# Nanobody substitutions against a polymerase beta nucleotidyltransferase domain protein

The target is a polymerase beta nucleotidyltransferase domain-containing protein from Candidatus Collierbacteria.

Target sequence: MRTHKAPNPQLMAYFEKEILPLVPYELKTFDDRLNLAGLPQRKYFLFGSFAEGKPSLRSDVDVAVVFDDLEIVLSSAFYGLLGEKGMLTRIKGARVEMTLFDEDDIEIMRHENPGIREIKAERENISPERLG

Starting nanobody, numbered sequentially along the chain: QVQLVESGGGLVQAGGSLRLSCAASGFTFRPQLMAWYRQAPGKEREWVAAILPATGSTRYADSVKGRFTISRDNAKNTVYLQMNSLKPEDTAVYYCNVLTIDPGALFLHYWGQGTQVTVSA

Backbone model:
């Protein structure tokens, strides 16, 4: 079994070319469902080993979800925000994992997660070839 | 399977204290948000307090700020609600709730059966 502590240029190149451009596209579907459920605006951030440039073959695509007003989410969550199974499980084989963060912890989140950067949930400027 | 078990409810005089516990087990996906809700007779269920396991951050409804404290045992999936300076208006069935996100980025909620808290004048 091998571990990768140093950058993996081939894996990073594949991520940047093939996976990263699709993350906003796949997030748009999830985001639209949250809008339909009446949830407040939110931001998404890429973090974890891919954001740090230090992925391994087992690295997840880590996505942070930060709502503008978590108290509205708490009031809405009682009525069941149930989504379609499997909608955003993998992007070109890479497992996607989501983590909910409090908006009041954004500064701590940025400090503890090197390379973290915002991702827009949008489908603009994606070539048909990447959609597969 | 997923199981949420509340305990610690009872009858208490105004100004008193109670500590609620919620033992959570059987999750396939890690909890993203753990919360207490309550429902008084004739009223809709409302959130009371929440904790985010990722950071330990907490949130409180205005009606309980300064009186209630939510906490979590990191070694166990157990969440607590310390309720101080109780008022008759706090009388309700208190429910534990856990939110998870499965591999498809779906929000899944689990509810306990509830525990009765009655605050007498």
């Amino acid at each position: 079994m091998r571990t990768h502590k140093a950058p993996n240029p081939q894996l990073m190149a594949y991520f940047e070319k093939e996976i990263l451009p699709l993350v906003p596209y796949e997030l748009k579907t999830f985001d639209d469902r949250l809008n339909l459920a009446g949830l407040p605006q939110r931001k998404y951030f890429l973090f974890g080993s891919f954001a740090e440039g230090k992925p391994s073959l087992r690295s997840d695509v880590d996505v942070a979800v930060v709502f503008d007003d978590l108290e509205i989410v708490l009031s809405s969550a009682f009525y069941g925000l149930l989504g379609e199974k499997g909608m955003l499980t993998r992007i070109k084989g890479a497992r996607v994992e989501m983590t909910l963060f409090d908006e009041d912890d954004i500064e701590i989140m940025r400090h503890e997660n090197p390379g973290i950067r915002e991702i827009k949930a949008e489908r603009e400027n994606i070539s048909p070839e990447r959609l597969g | 399977q997923v199981q949420l078990v509340e305990s610690g409810g009872g009858l208490v005089q105004a100004g008193g204290s109670l500590r609620l516990s919620c033992a959570a087990s059987g999750f396939t996906f890690r909890p993203q948000l753990m919360a207490w809700y309550r429902q008084a007779p004739g009223k809709e269920r409302e959130w009371v307090a929440a904790i985010l396991p990722a950071t330990g951050s907490t949130r409180y409804a205005d009606s309980v700020k300064g009186r209630f404290t939510i906490s979590r045992d990191n070694a166990k999936n157990t969440v607590y609600l310390q309720m101080n300076s109780l008022k008759p208006e706090d009388t309700a069935v208190y429910y534990c709730n856990v939110l998870t996100i499965d591999p498809g980025a779906l929000f899944l909620h689990y509810w306990g059966q509830g525990t009765q808290v009655t605050v007498s004048a």

All structures and changes in binding described here are computed, not measured.

1. The first mutant, R30Y + D102S, is disfavored by the calculation. In CDR1, R30 forms a salt bridge with target E97 and a hydrogen bond to T99, and tyrosine keeps neither. The binder's D102, in CDR3, only grazes target K85, and serine finds no lasting partner. The pose shifts, and binder Q32 loses its hydrogen bonds to the backbone of target M98 and L100. Losing arginine's charge is a plausible cause, though not an isolated one. We keep the starting design.

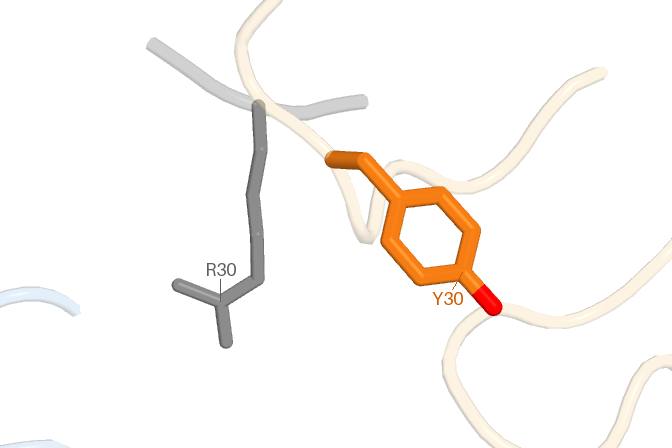
R30Y, with the old binder overlaid on the new pose: the old side chain is gray, the new one orange, and target residues, blue in the close-ups, are here too distant to be drawn. In every panel, a dashed line is a polar contact in that particular model; the text follows the consensus of the predictions, so the two can differ.

2. With A50R + L106F, predicted affinity falls sharply. In CDR2, arginine keeps alanine's contact with target L74 and adds salt bridges to target E71 and D102. In CDR3, phenylalanine lies against target L82, G83 and E84, where leucine made only glancing contact with R33 and G83. However, binder W47 loses target S75, and binder L52 loses target L100. The added bulk may disturb neighboring packing, and the pair is dropped.

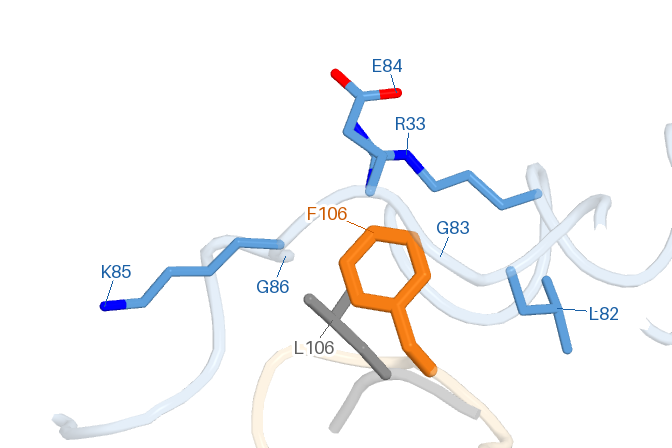
L106F beside target R33 and the stretch from L82 to G86.

3. P103S + L108N, both in CDR3, lowers predicted affinity. Proline skims target L88, T89 and V96, while serine retains just a faint contact with T89. Asparagine exchanges leucine's light touch on target L81 and L82 for contact with K85. Both polar replacements give up nonpolar contact, which may be the cost. Neither is kept.

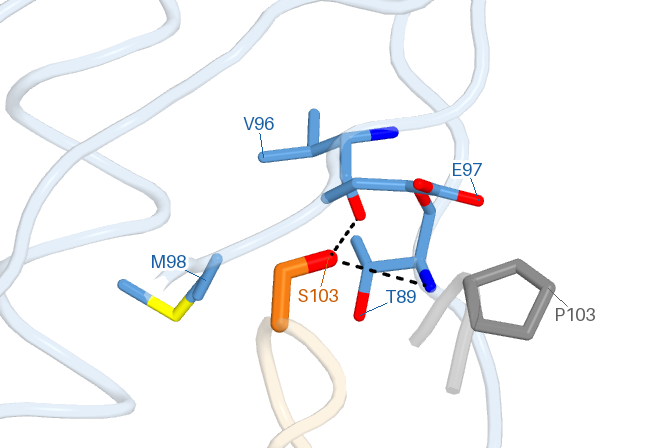
P103S near target T89, V96 and M98, with the old binder overlaid on the new pose.

4. P103L + L108T is favored by the calculation. Where proline only skimmed the surface, L103 settles among target L27, F30, T89, V96 and M98. T108 rests against target L82, and binder I101 gains contact with target L100. Leucine probably suits this largely hydrophobic pocket by filling it better, although T108 may contribute too. This becomes the best design so far.

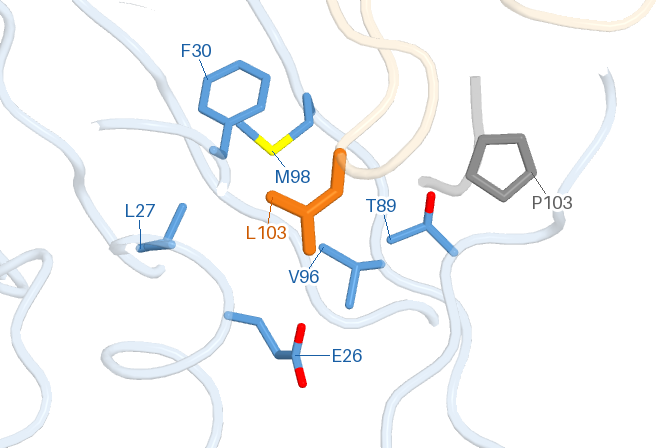
P103L among target L27, F30, T89, V96 and M98, with the old binder overlaid on the new pose.

5. S57N + R59P, in CDR2, is predicted to destabilize the complex severely. R59 lies against target L70 and forms salt bridges with the acidic cluster of E71, D102, E103 and D104. Proline has no charge to offer and merely brushes E71 and L74. Asparagine moves the hydrogen bond at position 57 from target D105 to D102. The lost charge pairing seems the larger problem, and proline may also strain the backbone. We discard both.

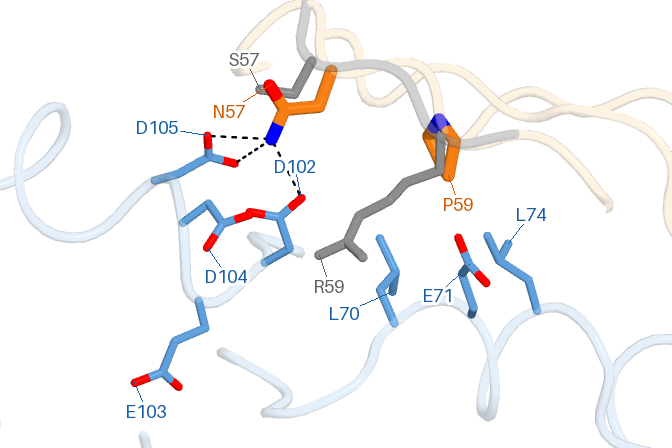
R59P and S57N facing target L70, E71, L74 and D102 to D105.

6. With G104R alone, predicted affinity rises. This CDR3 position already makes a hydrogen bond to target T89 through its backbone. Arginine preserves that bond and also lies against T89, a contact glycine lacks. The added surface may help, as may a positive charge near target E26. We carry R104 forward in the best design so far.

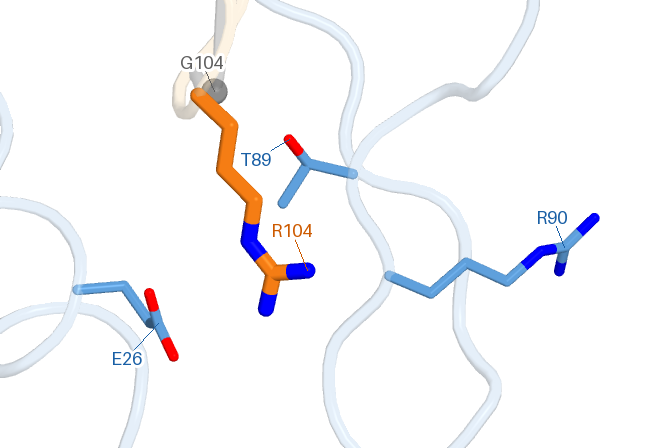
G104R beside target E26, T89 and R90.

7. Predicted affinity is lower for T55V, in CDR2. Threonine contacts target F101 and hydrogen-bonds to D105, whereas valine sits against D105 and I108 without that bond. Other contacts rearrange, with losses in CDR1 and gains in CDR3. Because the side chains are so similar in size, the result suggests that the hydroxyl matters beside this aspartate. T55 stays.

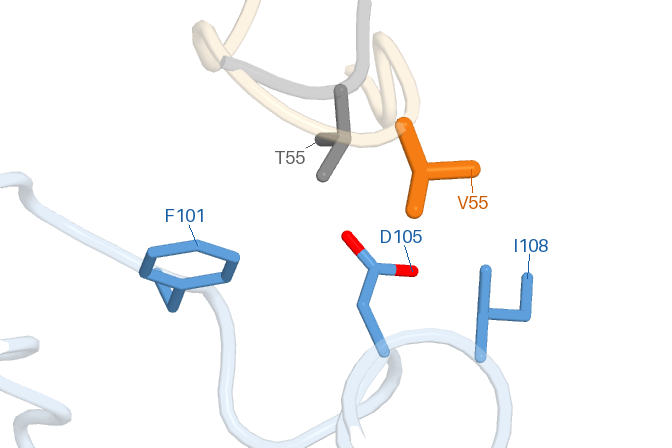
T55V with target F101, D105 and I108.

8. The calculation disfavors R104Y. Position 104 gives up its packing and backbone hydrogen bond with target T89, and its backbone bonds to target R33 instead. The binder's D102 also loses its hydrogen bond to the T89 backbone. A neutral, rigid ring seems to fit this part of the loop less well than a flexible, charged chain, so we retain arginine.

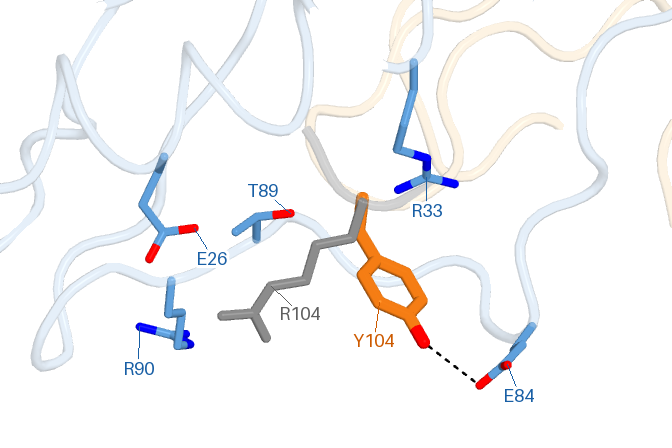
R104Y amid target E26, R33, E84, T89 and R90.

9. R30Q + R59V is predicted to destabilize the complex. Glutamine only grazes target E97, with which R30 formed a salt bridge. Valine brushes target L74, surrendering R59's contact with L70 and its salt bridges to target E71, D102 and D104. Each substitution removes a positive charge facing acidic residues, so either could account for the decline. Both arginines remain.

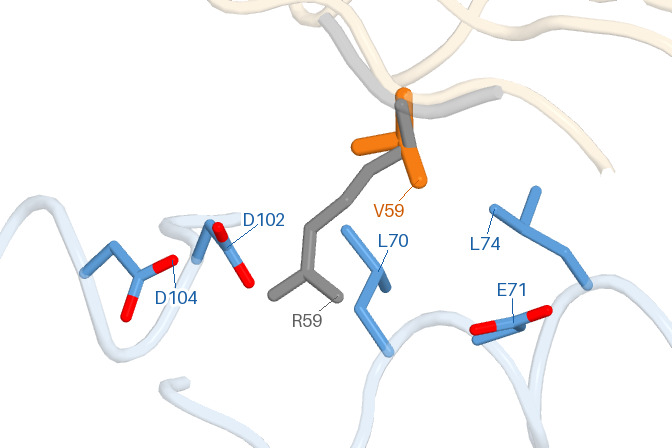
R59V opposite target L70, E71, L74, D102 and D104.

10. L33R + F107M is strongly disfavored by the calculation. Before the change, L33 in CDR1 rests on target L74 and L100, and F107 in CDR3 sits among target L34, L39, F67 and F78. The mutant cannot be placed reliably on the target, so we have no new contacts to interpret. Burying a charge between leucines would be costly, but methionine's share is unknown. The pair is rejected.

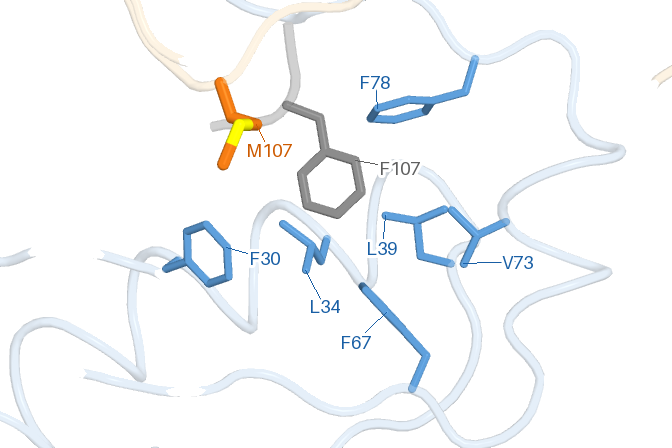
F107M, overlaid on the earlier design's pose, with target F30, L34, L39, F67, V73 and F78.

11. For G26H + F107T, predicted affinity falls. Neither glycine nor histidine at CDR1 position 26 makes sustained contact. Threonine at 107 keeps target F78 but loses L34, L39 and F67. Binder F29 also leaves target M87 and L88, and binder D102 loses its bond to the target T89 backbone. Threonine is probably too small and polar for this hydrophobic pocket, and we keep neither substitution.

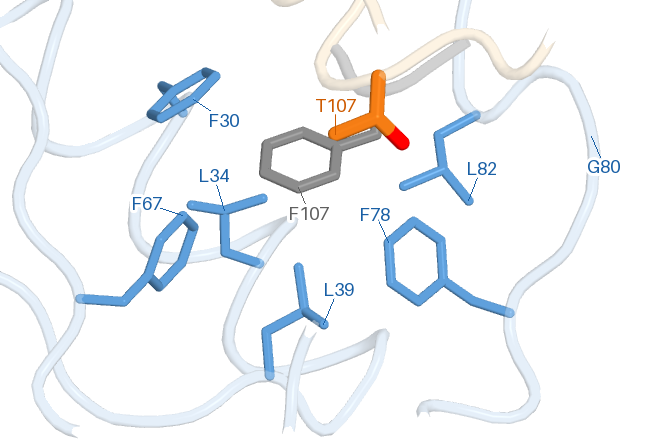
F107T near target F30, L34, L39, F67 and F78.

12. R104K leaves predicted affinity essentially unchanged. Lysine reproduces both arginine's packing against target T89 and the backbone hydrogen bond. Set beside glycine and tyrosine, this suggests that a long, flexible, positive side chain is what counts, rather than arginine specifically. The best design so far retains R104.

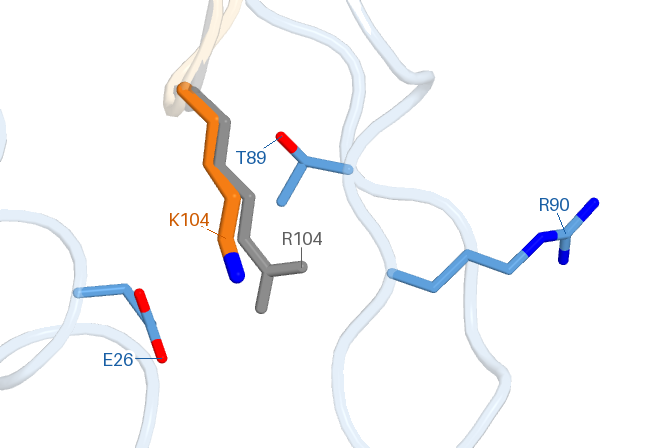
R104K next to target E26, T89 and R90.

13. Predicted affinity is much lower for L103E + Y110H, in CDR3. Leucine contacts target E26, L27, F30, T89, V96 and M98, but glutamate keeps only a slight touch on T89. Position 110 has no lasting contact with either side chain. The pose shifts, and CDR1 loses contacts with target M87, L88 and T99. A carboxylate likely fares poorly in a greasy pocket bordered by another glutamate. We drop both substitutions.

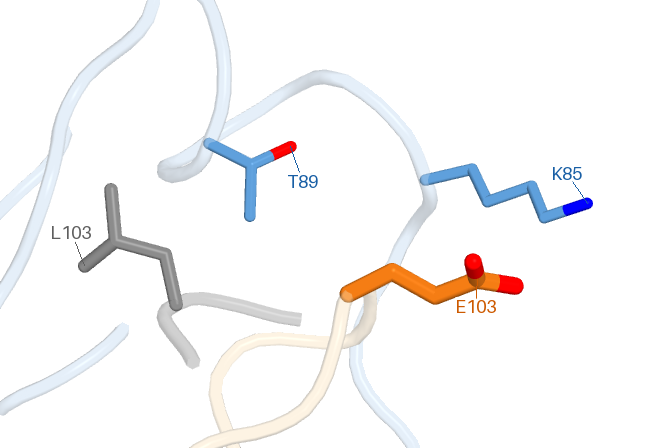
L103E with target K85 and T89, the old binder overlaid on the new pose.

14. F29Y + F107L is predicted to stabilize the complex. In CDR1, tyrosine preserves phenylalanine's contacts with target M87 and L88 and adds a hydrogen bond to the M87 backbone. L107 gives up target L39, F67 and F78, but keeps L34, gains F30 and forms a main-chain hydrogen bond with L81. Binder T28, Q32 and Y37 also gain contacts, while H109 loses target F78. Either new hydrogen bond could help, and we cannot separate the substitutions. Both enter the best design so far.

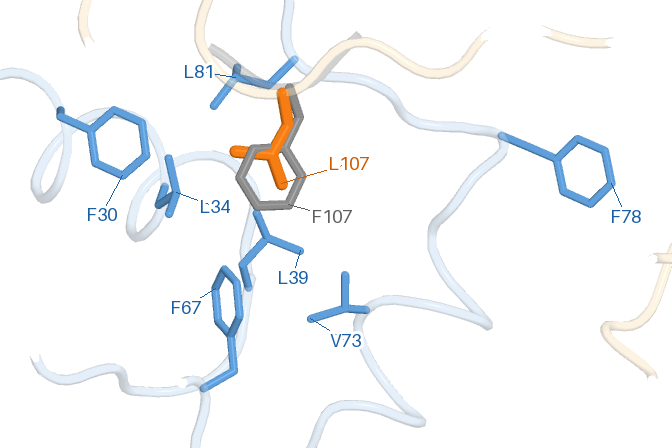
F107L among target F30, L34, L39, F67, V73, F78 and L81.

15. With H109Y, in CDR3, predicted affinity stays about the same. Histidine and tyrosine both rest against target A77. The larger ring finds no additional partner, which is consistent with the neutral result. H109 stays.

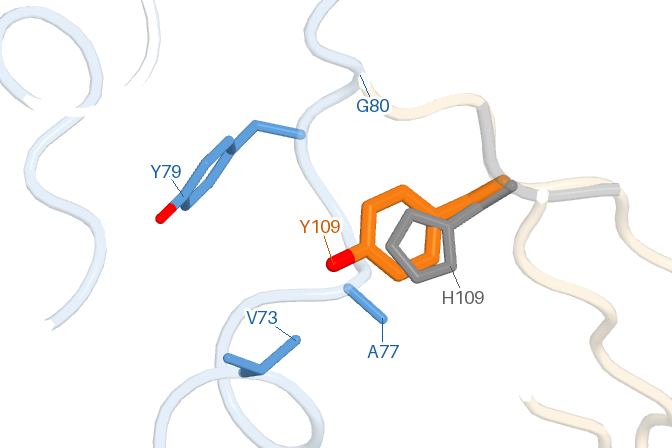
H109Y near target V73, A77, Y79 and G80.

16. L52V + R59A, in CDR2, sends predicted affinity steeply down. L52 spans target L70, L100, F101 and D102, while R59 contacts L70 and pairs with target E71 and D102. No dependable pose emerges for the mutant. Shortening both side chains presumably removes hydrophobic packing and charge pairing together, and neither substitution is kept.

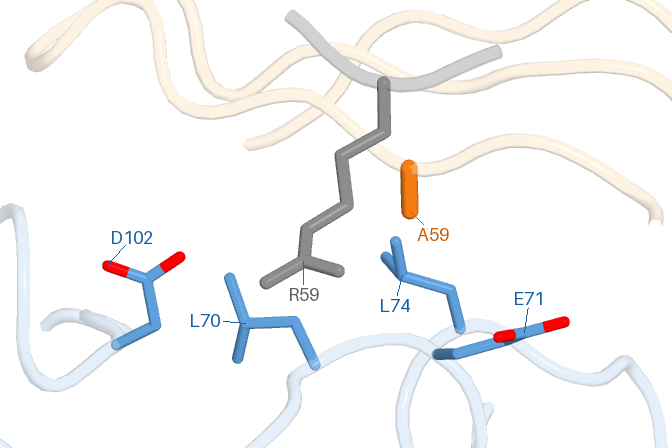
R59A with target L70, E71, L74 and D102.

The overall best is mutant 14, which carries F29Y + P103L + G104R + F107L + L108T. Its predicted affinity is far higher than that of the starting design, and its interface is modelled with confidence.

Final sequence: QVQLVESGGGLVQAGGSLRLSCAASGFTYRPQLMAWYRQAPGKEREWVAAILPATGSTRYADSVKGRFTISRDNAKNTVYLQMNSLKPEDTAVYYCNVLTIDLRALLTHYWGQGTQVTVSA

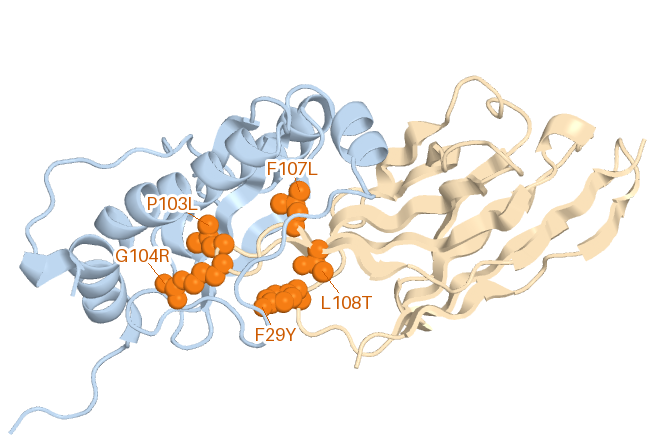
The whole final complex, with the target pale blue, the binder pale orange and the side chains that differ from the start as orange spheres.

What, then, does this target want? The predictions favor hydrophobic side chains at the center of the interface. Binder L103 fills the pocket around target L27, F30, V96 and M98, and L107 meets target F30 and L34. Binder L33 and L52 cover target L70 and L100, while L33, A50 and the framework's Y37 and W47 gather around target L74.

Around that center, the predictions favor positive charge facing acidic residues: binder R30 opposite target E97, and R59 opposite target E71 and D102. Arginine or lysine suits position 104, and in the final model R104 forms a salt bridge with target E26. Hydrogen bonds complete the fit, from binder T55 and S57 to target D105, and from binder Y29 and Q32 to the target backbone.

The calculation disfavors tyrosine at 104 and losing the hydroxyl at 55. On the less direct evidence of paired substitutions, it also argues against polar or charged residues at 33, 103 and 107, removing the arginines at 30 and 59, shortening L52, and enlarging positions 50 and 106 together.